# Editing a nanobody against sulfoacetaldehyde reductase

The target was a bacterial sulfoacetaldehyde reductase (NADPH).

Target sequence: MNKPLVVITGASSGIGEAVARAMSQLGHPLLLLARRVERLEALDLPDALCRRVDVTDRDTLKLALEEAESRYGDTDCLINNAGLMQLGRADEQDPAEWDAMVDVNIKGVLNGIYAVARQMKARKGGTIINISSVAGIKGFPNHMAYCGTKFAVHGLSETLREELADDSVRVVTIAPGAVETELLSHTTSSEIKDGYEQWKDGMGGVITAEDIARCISFVYQQPQNVCIRELVVTATRQTA

Starting nanobody, numbered sequentially along the chain: EVQLVESGGGLVQAGGSLRLSCVASGITVEDEAIAWYRQPPGNERDWVATIYKGKPYYADSVKGRFTVSRDNAKNTLYLQMNSLEPEDTATYYCWDLFDEIWGQGTLVTVSS

A model of the two together, with the target as the first chain:
Amino acid sequence: MNKPLVVITGASSGIGEAVARAMSQLGHPLLLLARRVERLEALDLPDALCRRVDVTDRDTLKLALEEAESRYGDTDCLINNAGLMQLGRADEQDPAEWDAMVDVNIKGVLNGIYAVARQMKARKGGTIINISSVAGIKGFPNHMAYCGTKFAVHGLSETLREELADDSVRVVTIAPGAVETELLSHTTSSEIKDGYEQWKDGMGGVITAEDIARCISFVYQQPQNVCIRELVVTATRQTA
Amino acid sequence: EVQLVESGGGLVQAGGSLRLSCVASGITVEDEAIAWYRQPPGNERDWVATIYKGKPYYADSVKGRFTVSRDNAKNTLYLQMNSLEPEDTATYYCWDLFDEIWGQGTLVTVSS
């Protein structure tokens, strides 16, 4: 008896990698998606199909899911984890960064939903887990566009959950606080990077990608009729 | 291994032109968001121009004078700089937004 397929976007590092390892340890076959497929293959996980996918490319994403489903059966859990965080002052930031964050953080999530929602509805089962942020709950300086995209993830998740509830499809929003990952490396301002690192140090550290992965595993392992709609996870000392 | 290598910098008189090149390896420039930044002496890096999904973006200070373009066959990004002014003096870097890689930079000096 095989456990059902789990699909993870942005699986090559950070939260995505930690979730991939956690789901593999539970015995799930995986579809792992990232721009850098070599990093996915280096994870060396059993029963894992690794594919180079830009989540903003709807057709490529859909084709990758179809391939994995032909091997492992229907997708039972989609984890929309691919994300981009580029911080900057609104009056100085390159607008291409705004466009890229909208494309990845919003459209990438929509494309993942598009790839699974119809079959999950038709079979009356499945789980969609959207990785948002504390920045999707409140605003922060230097986070204008990023916050906007994460607020959008919260909004689309709530509407989708309500629409799919009668079809026994779960939609879950995970809102991490500061996590020890590579996300800040996308930010080009040394002043903003340094300020953010000082803030993390002032808290005595941050949560890990593994902490988030344990939360996601717990959420997914609930019975299908139990939906943890939203989980906000921060270091204890993080006030925001 | 992703690498970005800038070239084409040098000394030019005010009003002159230069074209900078950024040759990429390990990535396909067509699939990326690649920007030009510049670092004037003693200052932080300032955004200059970006190309993302074929669309160019420009800082107000260079609009109308600079043109960003790419040659996908050569995997190369270009910055055509016209009507150069002394305040354009800086080390120019290319930056790959998605892979978070800077080039090593090329120095442009504009004399009055």

All structures and outcomes were computed, with each mutant judged by a score for its predicted interface and not by experiment.

## CDR2 and CDR3 against a target helix

The first mutant combined Y52F and L97N. Binder Tyr52, in CDR2, lay against target Asp99, Ala100 and Asp103 and hydrogen-bonded to Asp103. Binder Leu97, in CDR3, touched target Leu84, Gln86, Glu97 and Ala100, and its backbone bonded to His186. The pair underperformed the starting baseline in silico. The nanobody moved, placing Phe52 on target Arg118, Gln119 and Ala122 and leaving Asn97 with little contact. Losing either the hydroxyl or the hydrophobic leucine could have unsettled the original pose.

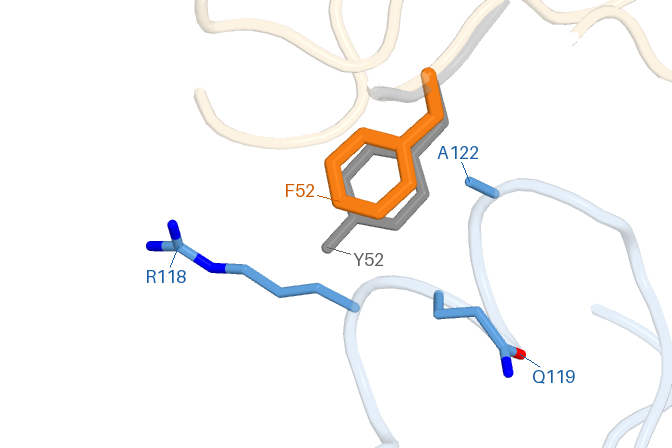
Y52F near target Arg118, Gln119 and Ala122 (blue), with the old side chain (gray) overlaid on the pose of the new one (orange). Each close-up shows one of several predicted models, with close polar atoms joined by dashes; the text counts only contacts that most of the models share.

T50V replaced a binder threonine that hydrogen-bonded to target Asp94 and rested on Ala96. This edit was predicted to be strongly deleterious. Valine only grazed those residues, while binder Tyr57 lost its packing on target Asp99 and binder Leu97 its backbone bond. Because valine is about the size of threonine, the missing hydroxyl was the likely cause.

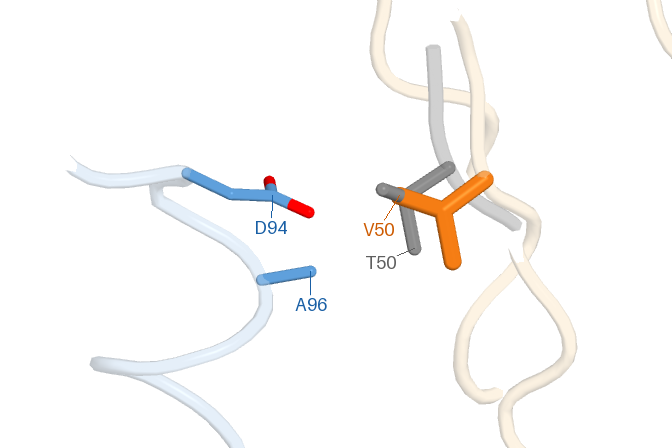
T50V beside target Asp94 and Ala96.

F98E and E100R changed CDR3 together. Binder Phe98 lay on target Arg35 and Ala100, while binder Glu100 hydrogen-bonded to target Ser185 and His186, close to the like charge of Glu182. By the score, the mutant was inferior. It docked differently, with Glu98 salt-bridged to target Arg118 and Arg100 near the positive target Lys121. Removing the ring may have cost an anchor, although the edits were not separated.

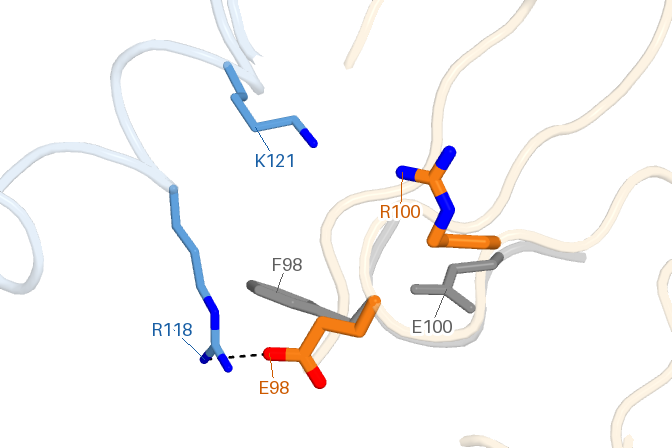
F98E and E100R near target Arg118 and Lys121, with the old binder overlaid on the new pose.

Pairing L97N with F98M altered the binder's leucine on target Leu84 and Gln86 and its ring on target Arg35. Together they were expected to hurt greatly. No reliable pose emerged, so new contacts could not be read. A small amide and a flexible methionine plausibly made a poor substitute for two bulky hydrophobic neighbors.

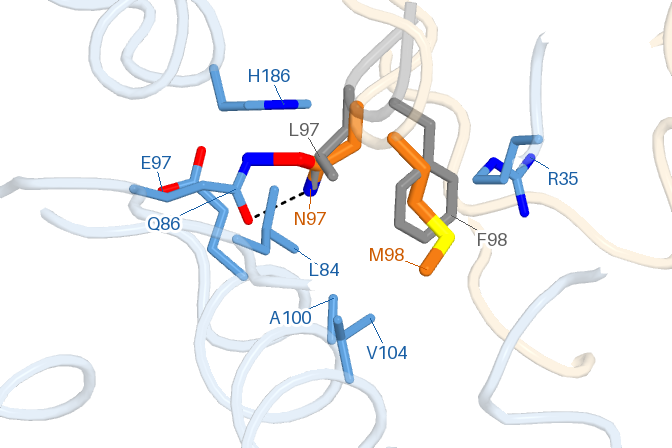
L97N and F98M with target residues including Arg35, Leu84, Gln86 and Ala100.

## CDR2 around target Asp103

Y52L exchanged the binder tyrosine spanning target Asp99, Ala100 and Asp103 for an aliphatic residue. The mutant scored as far inferior to the baseline and could not be placed with confidence. Leucine is hydrophobic but offers neither a flat ring nor a hydroxyl, which suggested that hydrophobicity alone was insufficient.

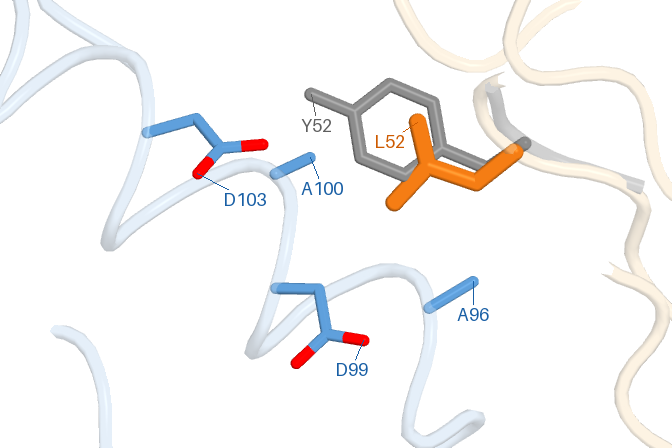
Y52L overlaid on the earlier pose, beside target Ala96, Asp99, Ala100 and Asp103.

Y52V put a shorter, branched residue in place of the same helix-facing tyrosine. It underperformed by a wide margin in silico. Its position on the target was uncertain; valine probably covered too little of the helix, and it cannot make the side-chain bond to target Asp103.

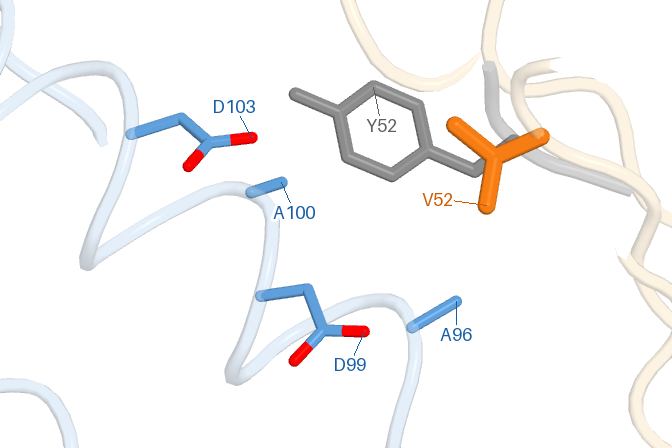
Y52V with target Ala96, Asp99, Ala100 and Asp103.

K53R edited the adjacent binder lysine, which hydrogen-bonded to target Thr56 and formed a salt bridge with Asp103. The prediction was strongly deleterious, with no dependable complex. Since the charge was conserved, arginine's larger, planar head may have fitted poorly where lysine's compact amine had served both partners.

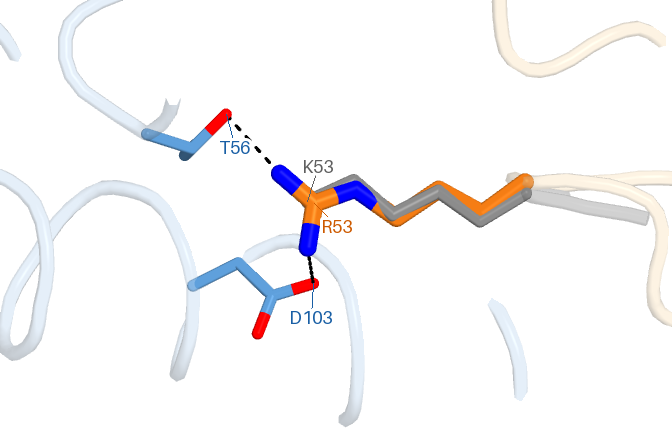
K53R with target Thr56 and Asp103.

## CDR3 and the target loops

F98Y and E100R replaced the binder's phenylalanine on target Arg35 and Ala100 and its glutamate on target Ser185 and His186. This mutant outperformed the starting design in silico and became the baseline. Tyr98 contacted target Arg35, Leu84 and Val104, and Arg100 packed against and hydrogen-bonded to target His186, although binder Leu97 lost its backbone bond. Keeping a ring while removing repulsion from target Glu182 may explain the gain, but neither edit could be credited alone. The contrast with F98E plus E100R did show that tyrosine was favored over glutamate at position 98.

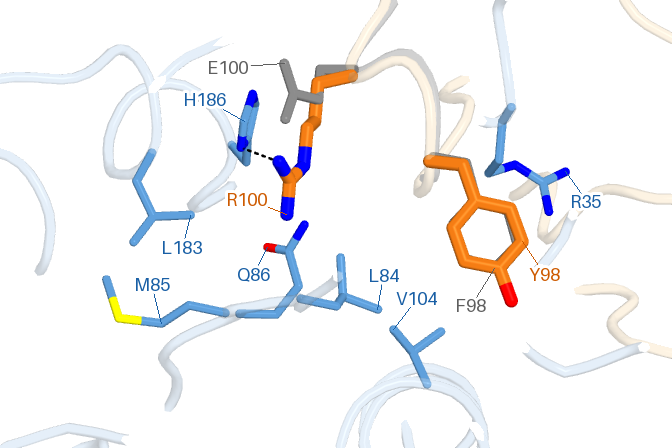
F98Y and E100R with target residues including Arg35, Leu84, Val104 and His186.

Y98K substituted lysine for the new binder tyrosine on target Arg35, Leu84 and Val104. It was expected to hurt severely. The nanobody adopted another pose, in which Lys98 merely brushed target Arg118. A flexible cation was probably ill suited to a site made of an arginine and two hydrophobic residues.

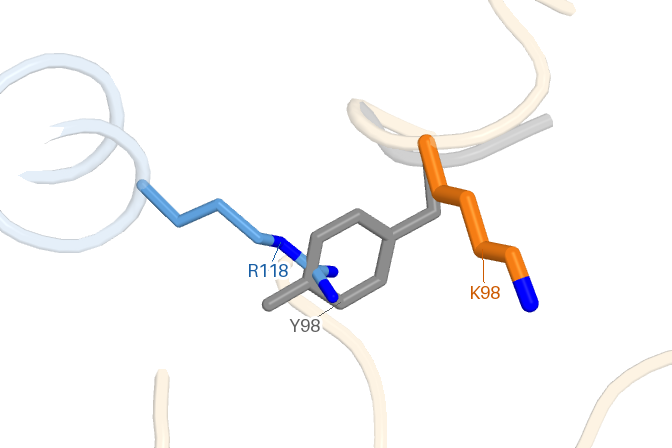
Y98K near target Arg118, with the old binder overlaid on the new pose.

D99E lengthened binder Asp99, which leaned on target Arg36 and formed a salt bridge with it. The edit was predicted to be beneficial and was carried forward. Glu99 kept those contacts and added a bridge to target Arg39, presumably because the extra methylene extended the carboxylate's reach.

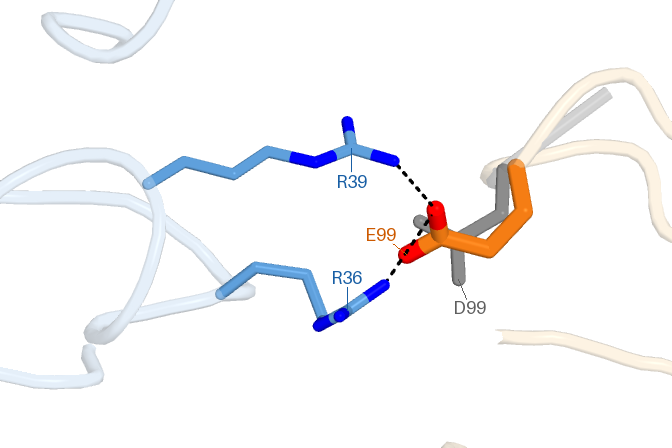
D99E beside target Arg36 and Arg39.

Y98N removed the binder ring that, in this baseline, rested on target Arg35 and Leu84. The result was far inferior by the score, and no trustworthy pose was found. Asparagine, like lysine, lacks a broad aromatic face, which this position appeared to need.

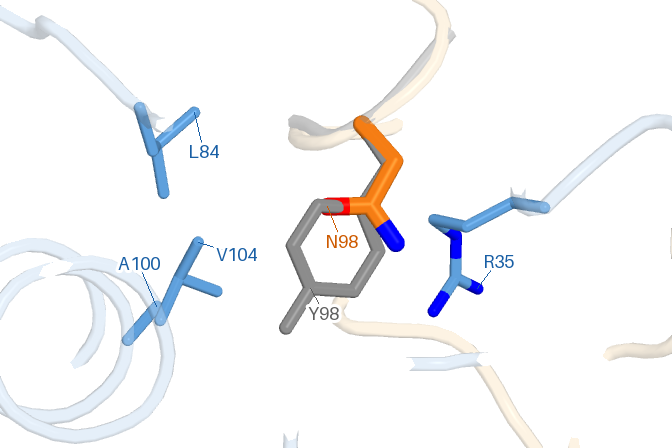
Y98N overlaid on the earlier pose, beside target Arg35, Leu84, Ala100 and Val104.

## The surface around target Ala96 and Gln86

A33S added a hydroxyl to binder Ala33, a CDR1 residue without any consistent target contact. Superior by the score, this mutant became the baseline. Ser33 only skimmed target Ala96, and binder Tyr37 lost a hydrogen bond to target Glu97, so the contacts did not explain the gain.

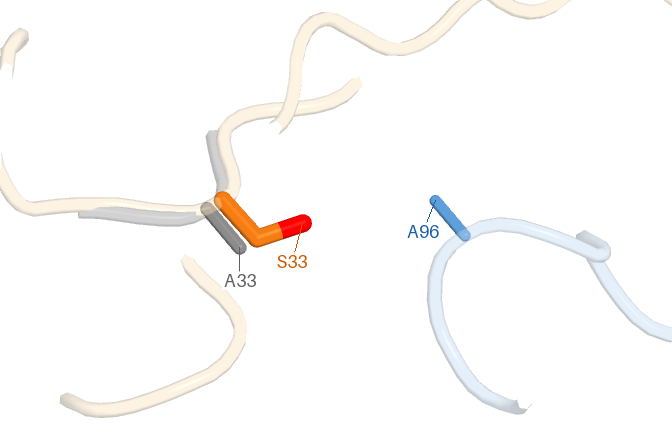
A33S beside target Ala96.

L97I moved the branch point of binder Leu97, then seated on target Leu84, Gln86 and Glu97. The edit was predicted to be deleterious. Isoleucine touched the same residues, but binder Arg100 lost its hydrogen bonds to target Gln86 and the backbones of Met85 and Ser185. Branching nearer the main chain may have shifted CDR3 enough to misalign the arginine.

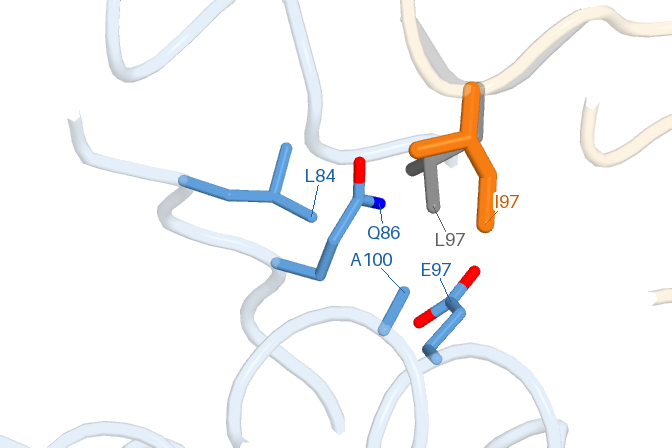
L97I with target Leu84, Gln86, Glu97 and Ala100.

Y57S and L97G shortened two side chains at once. Binder Tyr57, in CDR2, covered target Pro95, Ala96 and Asp99 and hydrogen-bonded to that aspartate; binder Leu97 sat on target Leu84, Gln86 and Glu97. In silico, the mutant greatly underperformed. Both replacements made only glancing contact, and binder Arg100 lost its bonds and approached the like-charged target Arg39. New contacts from binder Trp95 and Tyr98 to target His186 apparently could not compensate, though each edit's share was unknown.

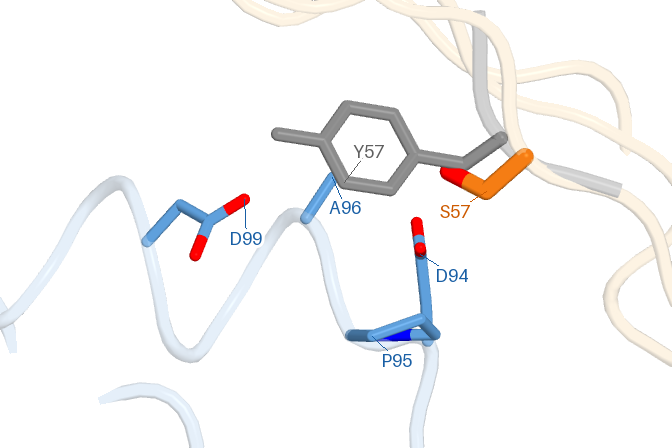
Y57S with target Asp94, Pro95, Ala96 and Asp99.

## The flanks at target Asp103 and Ser185

Y52W with R100D enlarged the binder ring beside target Asp103 and reversed the charge of the residue bonded to target Met85, Gln86 and Ser185. The combination was expected to hurt badly and gave no reliable placement. Tryptophan may have been too bulky, or aspartate unable to replace arginine's hydrogen-bond donors, or both.

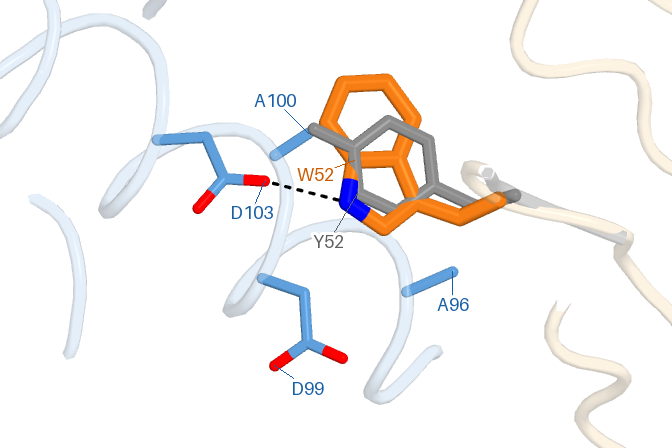
Y52W with target Ala96, Asp99, Ala100 and Asp103.

Y52N traded the binder tyrosine on target Asp99, Ala100 and Asp103 for a small amide. The score rated it far inferior, and its pose was unresolved. Asparagine can donate a hydrogen bond, but it probably lacked the reach and packing surface of tyrosine.

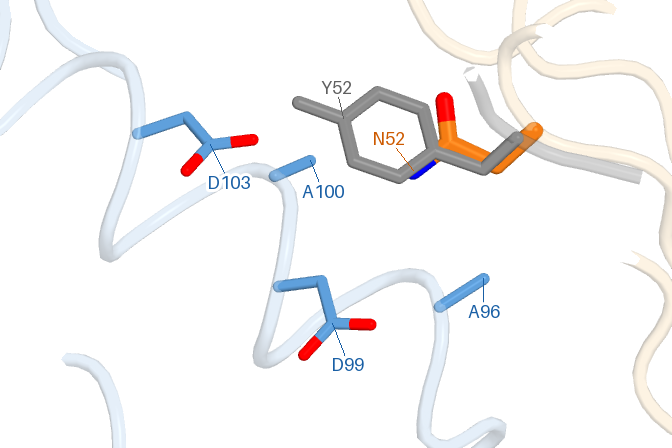
Y52N with target Ala96, Asp99, Ala100 and Asp103.

R100W replaced the binder arginine that bonded to target Gln86 and the backbones of Met85 and Ser185. It underperformed the baseline in silico. Trp100 lay on target Glu182 and His186 and hydrogen-bonded to the histidine, which binder Trp95 now also touched, while binder Leu97 left target Glu97. The added packing seemed a poor exchange for arginine's polar network.

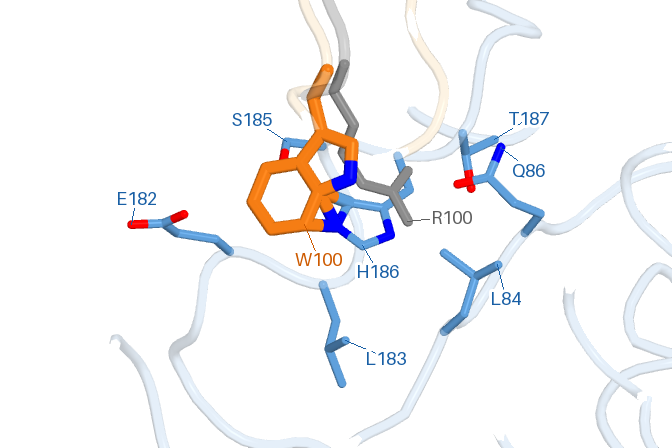
R100W with target residues including Gln86, Glu182, Ser185 and His186.

## The whole interface

The best design carried A33S, F98Y, D99E and E100R. It was far superior to the start by the score, and its interface was predicted with confidence.

Final sequence: EVQLVESGGGLVQAGGSLRLSCVASGITVEDESIAWYRQPPGNERDWVATIYKGKPYYADSVKGRFTVSRDNAKNTLYLQMNSLEPEDTATYYCWDLYERIWGQGTLVTVSS

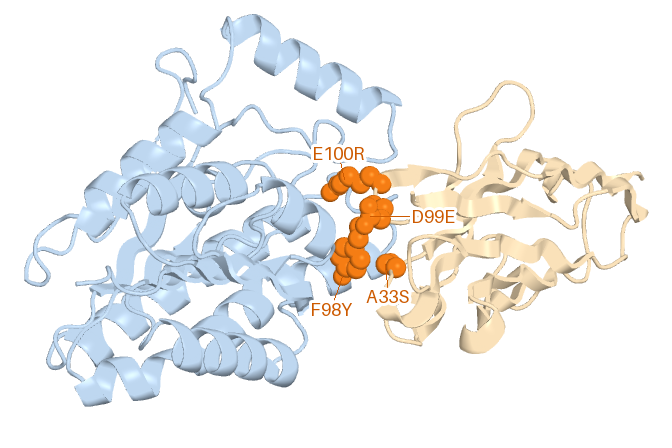
The final complex, with the target pale blue, the binder pale orange and the edited side chains as orange spheres.

In the binder's CDR2, the predictions favored precisely placed hydrogen-bond donors: Thr50 for target Asp94, Tyr52 for target Asp103 and Lys53 for target Thr56. Binder Tyr57 bonded to target Asp99, though it was never edited alone. In CDR3, they favored leucine at 97 against target Leu84, an aromatic ring at 98 against target Arg35, glutamate at 99 for target Arg36, and arginine at 100 for target Gln86 and the nearby backbone. Serine was preferred at binder position 33 for unclear reasons. The framework contacts, including Trp47 on target Asp94 and Tyr37 and Trp102 on target Thr188, went untested.

The predictions disfavored replacing binder Tyr52 or removing the ring at 98. They also warned against assuming that similar residues are interchangeable here, since T50V, K53R and L97I were each expected to hurt.